# Side-chain swaps in a nanobody against a HigA antidote protein

An arginine projects from a helix of the target, beside a patch of phenylalanines, placing a positive charge at the edge of an oily surface. The target is a HigA-family addiction module antidote protein from Pseudomonadota, possibly one domain of it, and the binder is a nanobody of 115 residues.

Target sequence: MSQELRANAGKSPRFFWVAPRAPLHPGQFLDTRFLQPGRISQEALAAALGISRRRINELVCGKRAVTPDTAVRLALHFGTDVAFWLEMQFAWDLHQAQQLYYRKVKIQV

Starting nanobody: QLQLVESGGGLVQAGGSMRLSCAASRNVRDIEMGWHRQAPGKQRELVAKIFFQNITYADSVKGRFTISRDNTKNTVYLQMNSLKVEDTAVYYCAAEDFVLLLDYWGQGTQVTVSS

Here is the predicted structure of the unmutated complex.
């Protein structure tokens, strides 16, 4: 990495922010903050939301994004704001993109 | 961006009750709110936290303490019953914003339980 690039590494663009910790995938958050404490099985949630158990499993395992449709279903069922789920997904996606970008340009943050 | 102000601490006899309040400077409906405490010479420890319908208590306070919130007042409460001398600590209100990935802390309020 050139000296000029290294000199700017501590001044990340304002668009890129460094959180004190990595965000959770919204599906992991759903599992740990709603399903496990509420003793709700993935099958029961799937039935309540009207979507397949496979979709719930993929979401909980972090293999599937929370879409706007899923966010609405979650919000209605759990009494949350719809925006909460979408903002969680956005934070996750931004983190993933920033990690890939950091590896390519070797920015120290 | 988010300020937390605790109140309600003070001196109380063992076996007594006390209610702590934490006023937030803005809406915290989608923020995990909680209470931590730090006794002299000890590490800060979680006491209770609340996020929507999810409530967690430390084992040492289960059955004696109750966390609750009033979103219309942006306020979180800790009702402490059957207080013990070992509950003596500075109690801190805490907030965790899972979207911004930021933690916020109040200044703390002293709770002293005398025998």
């Amino acid at each position: 990495m050139s000296q000029e690039l290294r000199a700017n590494a501590g001044k990340s663009p304002r668009f890129f922010w460094v959180a004190p910790r990595a965000p959770l995938h919204p599906g992991q958050f759903l599992d740990t903050r709603f399903l496990q404490p509420g003793r709700i099985s993935q099958e029961a949630l799937a039935a309540a939301l009207g979507i397949s158990r496979r979709r719930i499993n993929e979401l909980v395992c972090g293999k599937r994004a929370v879409t706007p449709d899923t966010a609405v279903r979650l919000a209605l069922h759990f009494g949350t704001d719809v925006a909460f789920w979408l903002e969680m997904q956005f934070a996750w996606d931004l983190h993933q993109a920033q990690q890939l970008y950091y590896r390519k340009v070797k920015i120290q943050v | 961006q988010l300020q937390l102000v605790e109140s309600g601490g003070g001196l109380v006899q063992a076996g007594g009750s006390m209610r702590l309040s934490c006023a937030a400077s803005r809406n915290v409906r989608d923020i995990e709110m909680g209470w931590h405490r730090q006794a002299p010479g000890k590490q800060r420890e979680l006491v209770a936290k609340i996020f929507f319908q999810n409530i967690t208590y430390a084992d040492s306070v289960k059955g004696r303490f109750t966390i609750s919130r009033d979103n219309t007042k942006n306020t979180v409460y800790l009702q402490m019953n059957s207080l013990k001398v070992e509950d003596t600590a500075v109690y801190y209100c805490a907030a965790e914003d899972f979207v911004l990935l930021l933690d916020y802390w109040g200044q703390g309020t002293q709770v002293t339980v005398s025998s």

Every structure here is predicted and every outcome is inferred from those predictions; nothing is measured. Numbering runs sequentially along each chain and follows no antibody scheme.

That arginine is target R33, and the phenylalanines include F29, F34 and F84. In the binder's first recognition loop, CDR1, E32 forms a salt bridge with target R33, and R29 forms one with target D81. Binder F51 in CDR2 and F98 in CDR3 rest on the aromatic patch. CDR3 also meets a proline-rich target loop, where binder E96 and D103 pair with target R21. Each variant is built from and compared with the best design so far, called the incumbent.

## 1. Position 101

The first swap is L to I at position 101, where the CDR3 leucine lies against target P20 and P23. Predicted affinity is about the same, and the starting design stays the incumbent. Isoleucine keeps target P23 and trades P20 for A19 and R21, suggesting that this loop accepts either hydrophobic shape.

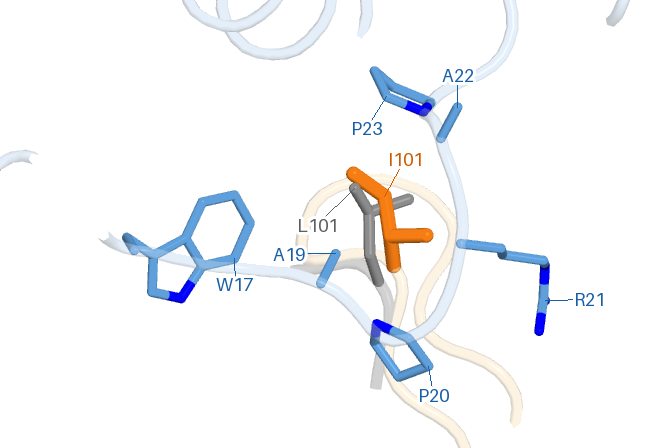
L to I at position 101 near target A19, P20, R21 and P23, with the old side chain gray, the new one orange and target residues blue. Throughout, dashed lines are the polar contacts of just the one model drawn; some don't hold up in repeat predictions, and the text doesn't count them.

## 2. Position 53

In CDR2, Q to I at position 53 replaces a glutamine that only grazes target F78. The predicted effect is neutral, so the incumbent stands. Isoleucine merely brushes target F34, and probably buries too little surface to matter.

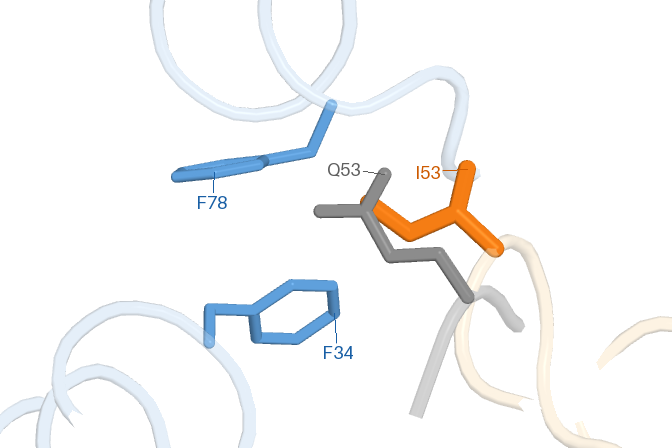
Q to I at position 53, with target F34 and F78.

## 3. Positions 32, 49 and 101

This variant combines E to D at position 32, K to F at position 49 and L to D at position 101. Binder E32 pairs with target R33, binder K49 holds a like charge near that arginine, and the leucine touches target P20 and P23.

The combination is predicted to destabilize the complex severely and is dropped. No reliable binding arrangement emerges, so the new contacts are unknown. A shortened acid, a bulky ring and a charge facing prolines are all plausible causes, and this variant cannot separate them.

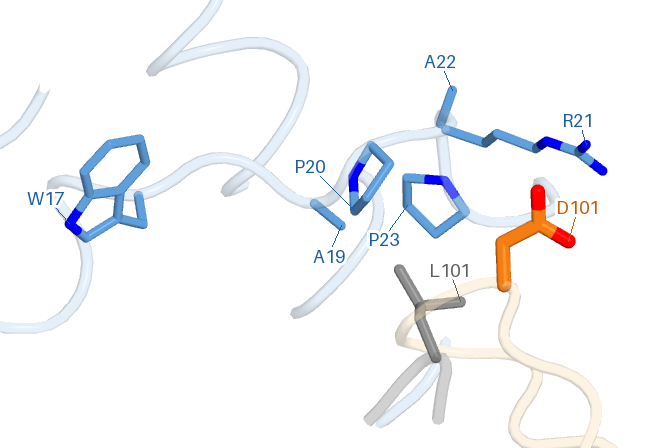
L to D at position 101, with target W17 and A19 through P23.

## 4. Position 52

The CDR2 ring resting on target T80 is exchanged in F to K at position 52. The variant is expected to be a weaker binder, and phenylalanine stays. The model cannot place this nanobody with confidence, but a flexible, charged chain may be a poor substitute for a flat packing surface.

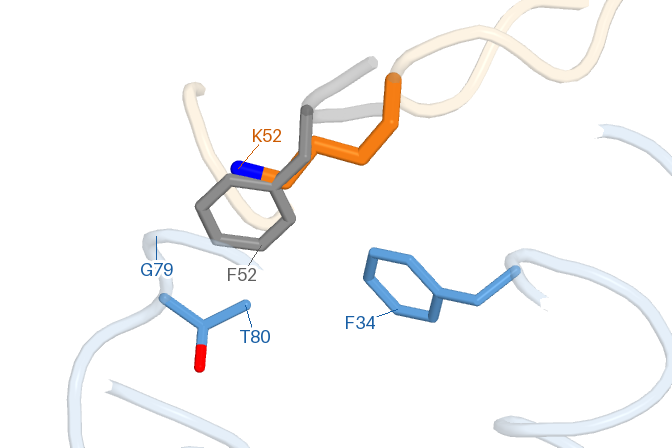
F to K at position 52, with target F34, G79 and T80.

## 5. Position 100

Next comes L to I at position 100, a CDR3 site in marginal contact with target W17. Predicted affinity hardly moves, and leucine is retained. Isoleucine finds no lasting partner on the target, so the original contact probably contributes little.

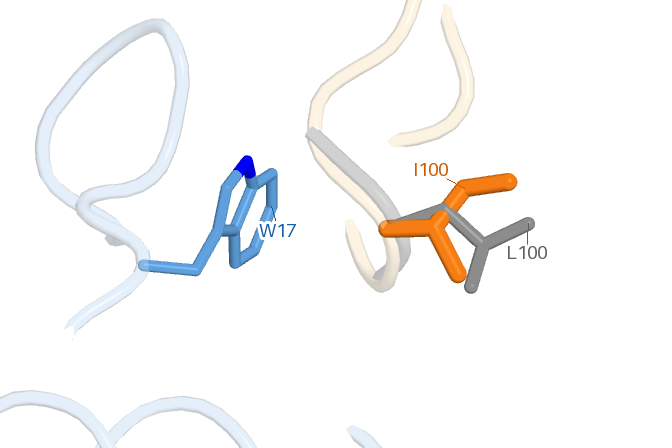
L to I at position 100, with target W17.

## 6. Position 49

The swap K to W at position 49 replaces the CDR2 lysine whose charge sits near target R33. The predicted effect is strongly negative, and the incumbent is unchanged.

With no dependable model of the complex, contacts cannot explain the loss. Removing a like charge might seem helpful, but the large indole may not fit here, or lysine may support the binder's own structure.

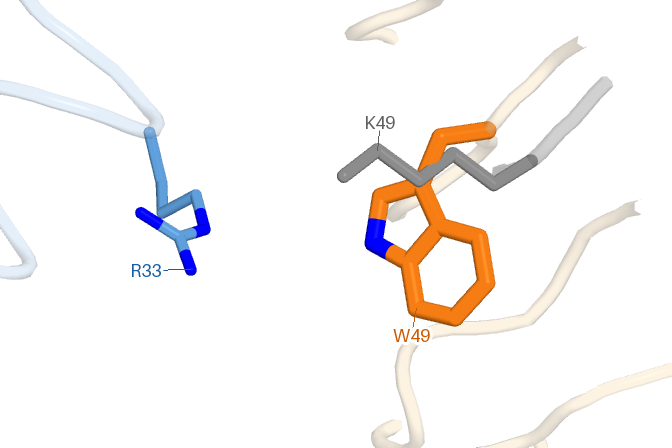
K to W at position 49, with target R33.

## 7. Positions 49, 52 and 54

CDR2 receives K to D at position 49, F to M at position 52 and N to V at position 54. The lysine lies near target R33, the phenylalanine leans on target T80, and the asparagine hydrogen-bonds to the R33 backbone.

Predicted affinity is far lower, and none of the swaps is kept. The binding geometry is uncertain, and no single swap can be blamed. Still, this variant shares the loss of binder K49 with variants 3 and 6, which hints that the lysine is useful.

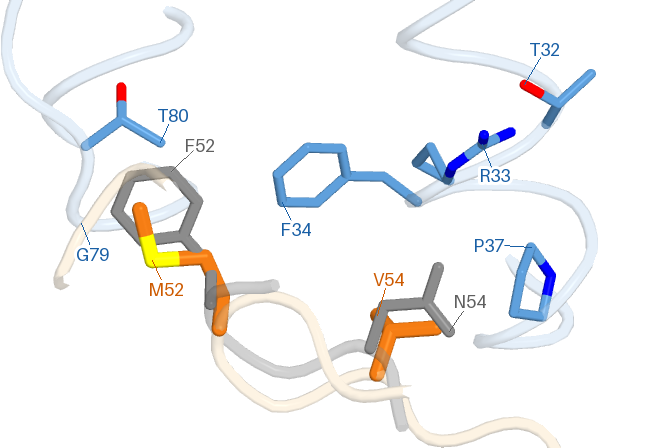
F to M at position 52 and N to V at position 54, with target R33, F34, P37 and T80.

## 8. Position 30

In CDR1, D to E at position 30 lengthens an acid that sits close to another, target E87. The swap is predicted to stabilize the complex, and this variant becomes the incumbent.

Glutamate hydrogen-bonds to the backbone of target D81 and lies against D81 and F84, while binder F51 loses touch with F84. The acid still has a like-charged neighbor, now target D81. The gain probably comes from the new placement, with its hydrogen bond and packing, and need not reflect length as such.

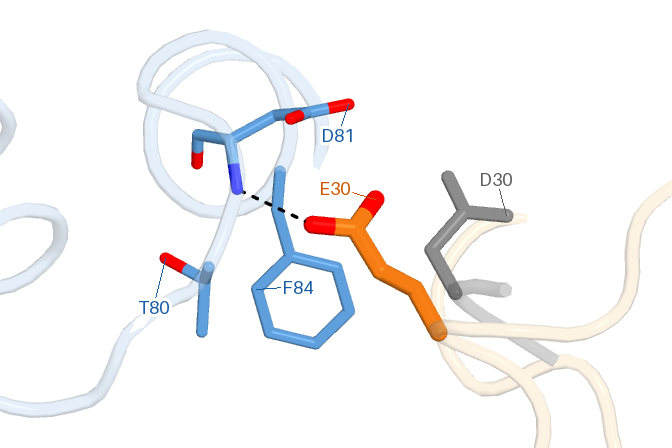
D to E at position 30, with target T80, D81 and F84.

## 9. Positions 31, 101 and 102

Here the swaps are I to F at position 31, L to M at position 101 and L to Y at position 102. Binder I31 has no steady partner. In the incumbent, L101 touches target P20, R21 and P23 and makes a backbone hydrogen bond to R21, while L102 rests on P20.

This variant is expected to be a stronger binder, and all three swaps are carried forward. Binder F31 still makes no stable target contact. Methionine keeps the bond and packing with target R21 and reaches L24 in place of the prolines, and tyrosine stays on target P20. A flexible chain may follow this loop better, and aromatic rings often pair well with proline, but the credit belongs to the set.

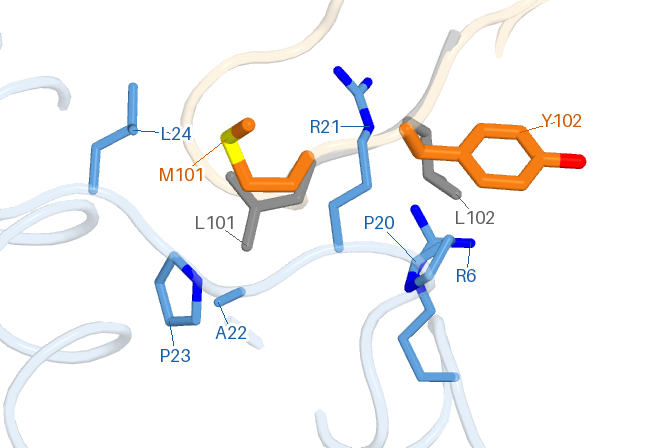
L to M at position 101 and L to Y at position 102, with target P20 through L24.

## 10. Position 98

F to Y at position 98 adds a hydroxyl to the CDR3 ring lying against target F29 and R33. Predicted affinity is lower, so phenylalanine remains.

Tyrosine preserves that packing and hydrogen-bonds to target R33, and binder M101 gains contact with target P23. However, the salt bridge from binder E32 to R33 disappears. The hydroxyl may compete for the arginine, gaining a hydrogen bond at the cost of a more valuable charge pair.

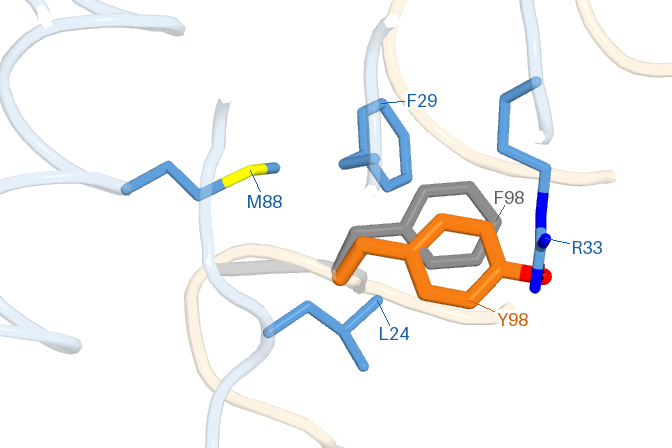
F to Y at position 98, with target L24, F29, R33 and M88.

## 11. Position 30

E to N at position 30 puts a shorter, neutral amide in place of the glutamate that bonds to the target D81 backbone and touches F84. The predicted effect is large and negative, and glutamate is kept.

Asparagine hydrogen-bonds to target D81 and sits against D81 and F84, and binder M101 picks up target P23. These contacts do not explain so large a loss, although the bond to the D81 backbone specifically is no longer seen.

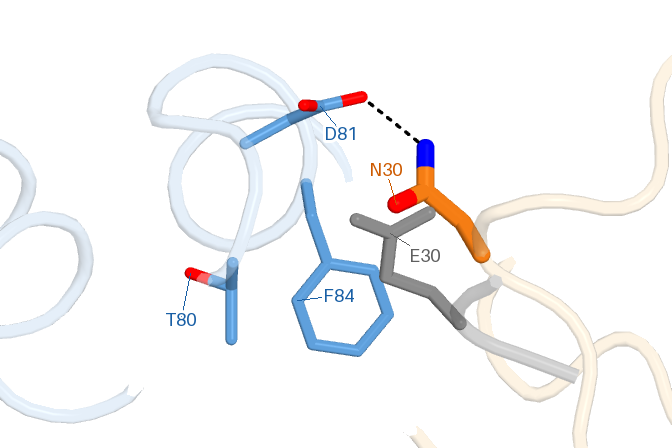
E to N at position 30, with target T80, D81 and F84.

## 12. Positions 51, 98 and 100

This variant joins F to T at position 51, F to Y at position 98 and L to S at position 100. Binder F51 covers target F29, R33 and F34, and binder F98 shares F29 and R33. The leucine skims target W17, A19 and P20.

Together the swaps are predicted to destabilize the complex, and they are set aside. Threonine scarcely reaches target R33, serine only grazes target P20, and tyrosine lies on target L24, F29 and R33. Binder F52 shifts from target T80 to F29 and F84, binder E96 loses its salt bridge to target R21, and binder M101 leaves target L24. Losing the ring at position 51 may drive this rearrangement, but the tyrosine is already unfavorable alone.

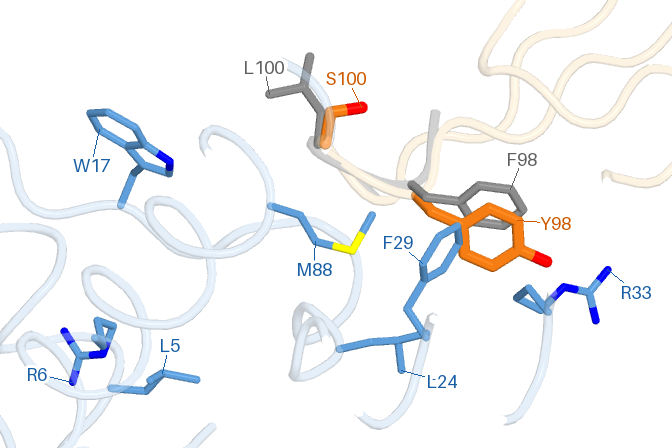
F to Y at position 98 and L to S at position 100, with target W17, L24, F29 and R33.

## 13. Position 54

N to D at position 54 alters the CDR2 amide that bonds to the backbone of target R33 and touches P37. Predicted affinity is higher, making this the new incumbent.

Aspartate stays against target P37 and replaces the backbone bond with a salt bridge to R33. Because the two side chains are nearly the same shape, the complementary charge is the likely source of the gain.

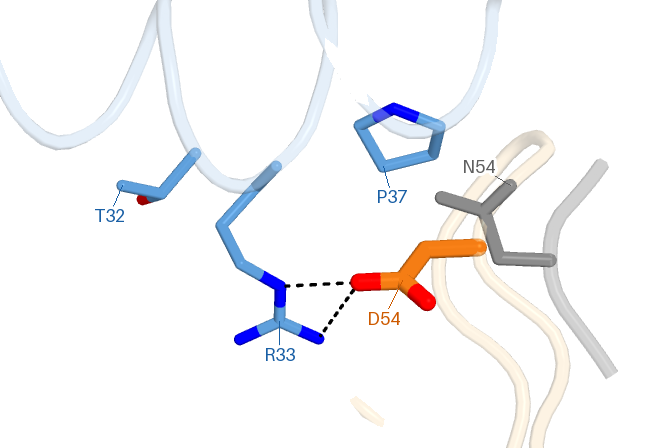
N to D at position 54, with target T32, R33 and P37.

## 14. Position 30

E to K at position 30 reverses the charge of the residue that bonds to the target D81 backbone and rests on D81 and F84. The result is expected to be a weaker binder, and the incumbent holds.

Lysine turns to target E87 and forms a salt bridge. CDR2 shifts too: binder F51 trades target R33 for F84, binder F52 trades target F34 for D81, binder D54 leaves target P37, and binder K49 approaches target R33. The new charge pair apparently fails to repay the lost backbone bond and disturbed packing.

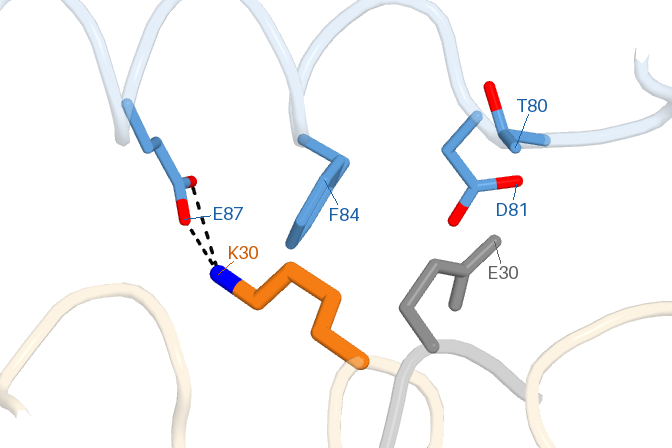
E to K at position 30, with target D81, F84 and E87.

## 15. Position 53

Q to N at position 53 shortens a side chain in glancing contact with target P37 and G38. The predicted effect is negligible, and glutamine stays. Asparagine just brushes target P37, consistent with a peripheral position.

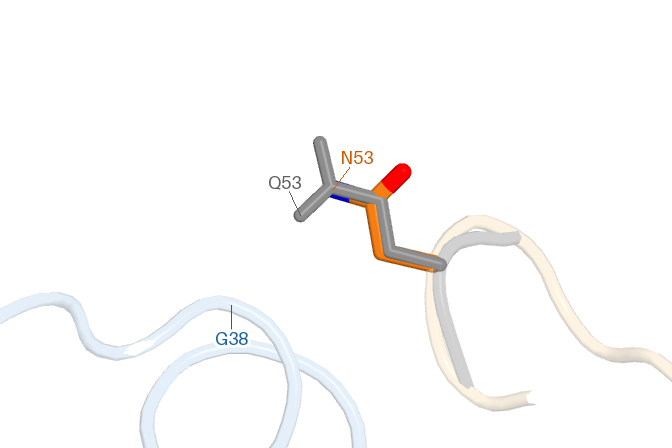
Q to N at position 53, with target G38.

## 16. Position 30

E to D at position 30 restores the starting residue where glutamate holds the target D81 backbone and contacts D81 and F84. Predicted affinity is essentially unchanged, so the incumbent keeps glutamate.

Aspartate now makes the same contacts as glutamate, which it does not do in the starting design. The swaps adopted since variant 8 may help it settle there. The value of a residue can depend on the rest of the interface.

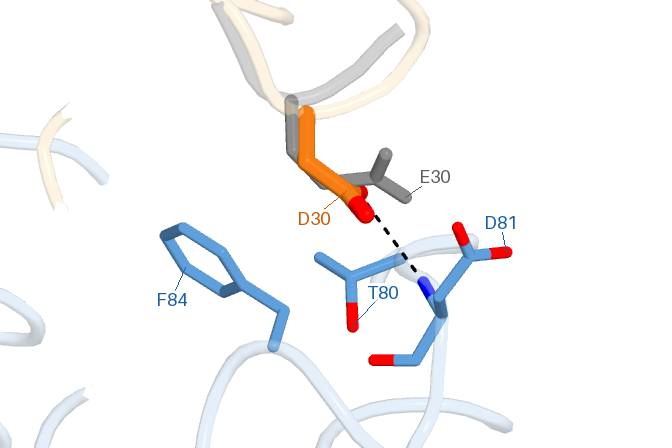
E to D at position 30, with target T80, D81 and F84.

## 17. Position 98

F to R at position 98 replaces the ring that now sits against target L24 and F29. The swap is predicted to destabilize the complex greatly and is not adopted.

Arginine still touches target F29 but brings a positive charge close to R33. Neither it nor binder M101 contacts target L24, although binder Y102 gains packing with target V18 and a hydrogen bond to its backbone. Repulsion and poorer hydrophobic coverage probably outweigh those additions.

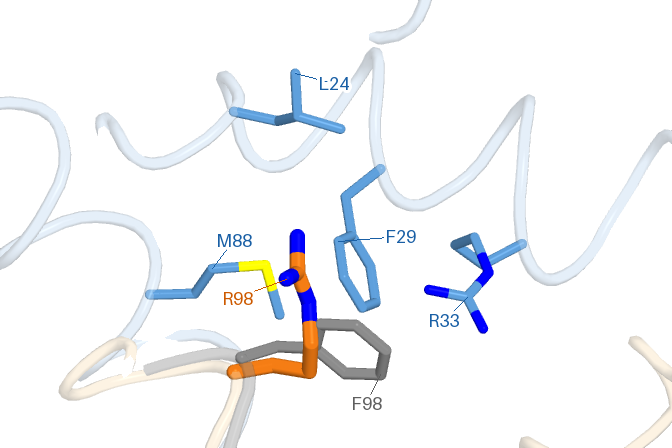
F to R at position 98, with target L24, F29, R33 and M88.

## The resulting design

The best design overall is variant 13, with far higher predicted affinity than the start. It carries D to E at position 30, I to F at position 31, N to D at position 54, L to M at position 101 and L to Y at position 102, and its interface is modelled with confidence.

Final nanobody: QLQLVESGGGLVQAGGSMRLSCAASRNVREFEMGWHRQAPGKQRELVAKIFFQDITYADSVKGRFTISRDNTKNTVYLQMNSLKVEDTAVYYCAAEDFVLMYDYWGQGTQVTVSS

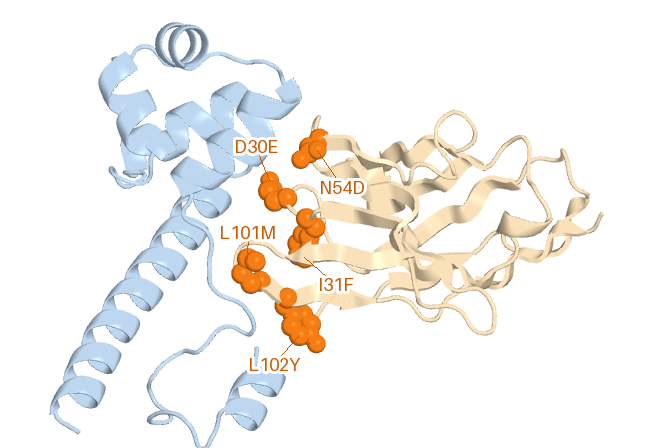
The final complex, with the target pale blue, the binder pale orange and side chains that differ from the start as orange spheres.

## What this target wants

The predictions favor acids facing the target's arginines: binder E32 and D54 at target R33, and binder E96 and D103 at target R21. Alongside these, they favor phenylalanines at binder positions 51, 52 and 98, covering target L24, F29, F34 and T80. Binder M101 and Y102 suit the proline-rich loop, although their benefit is seen only together with F31.

Near target D81 and F84, the models favor an acid at position 30 that bonds to the D81 backbone, and either glutamate or aspartate serves in the final setting. Binder R29 and V99 also contact this region but are untested. Positions 53 and 100 are peripheral and tolerate the single swaps tried.

The predictions disfavor a hydroxyl or positive charge at position 98, lysine at position 52, and asparagine or lysine at position 30. They also argue for keeping binder K49, since every variant lacking it has far lower predicted affinity, though only tryptophan is tested alone. On this surface, removing a like charge or adding a polar bond is best judged together with the contacts it displaces.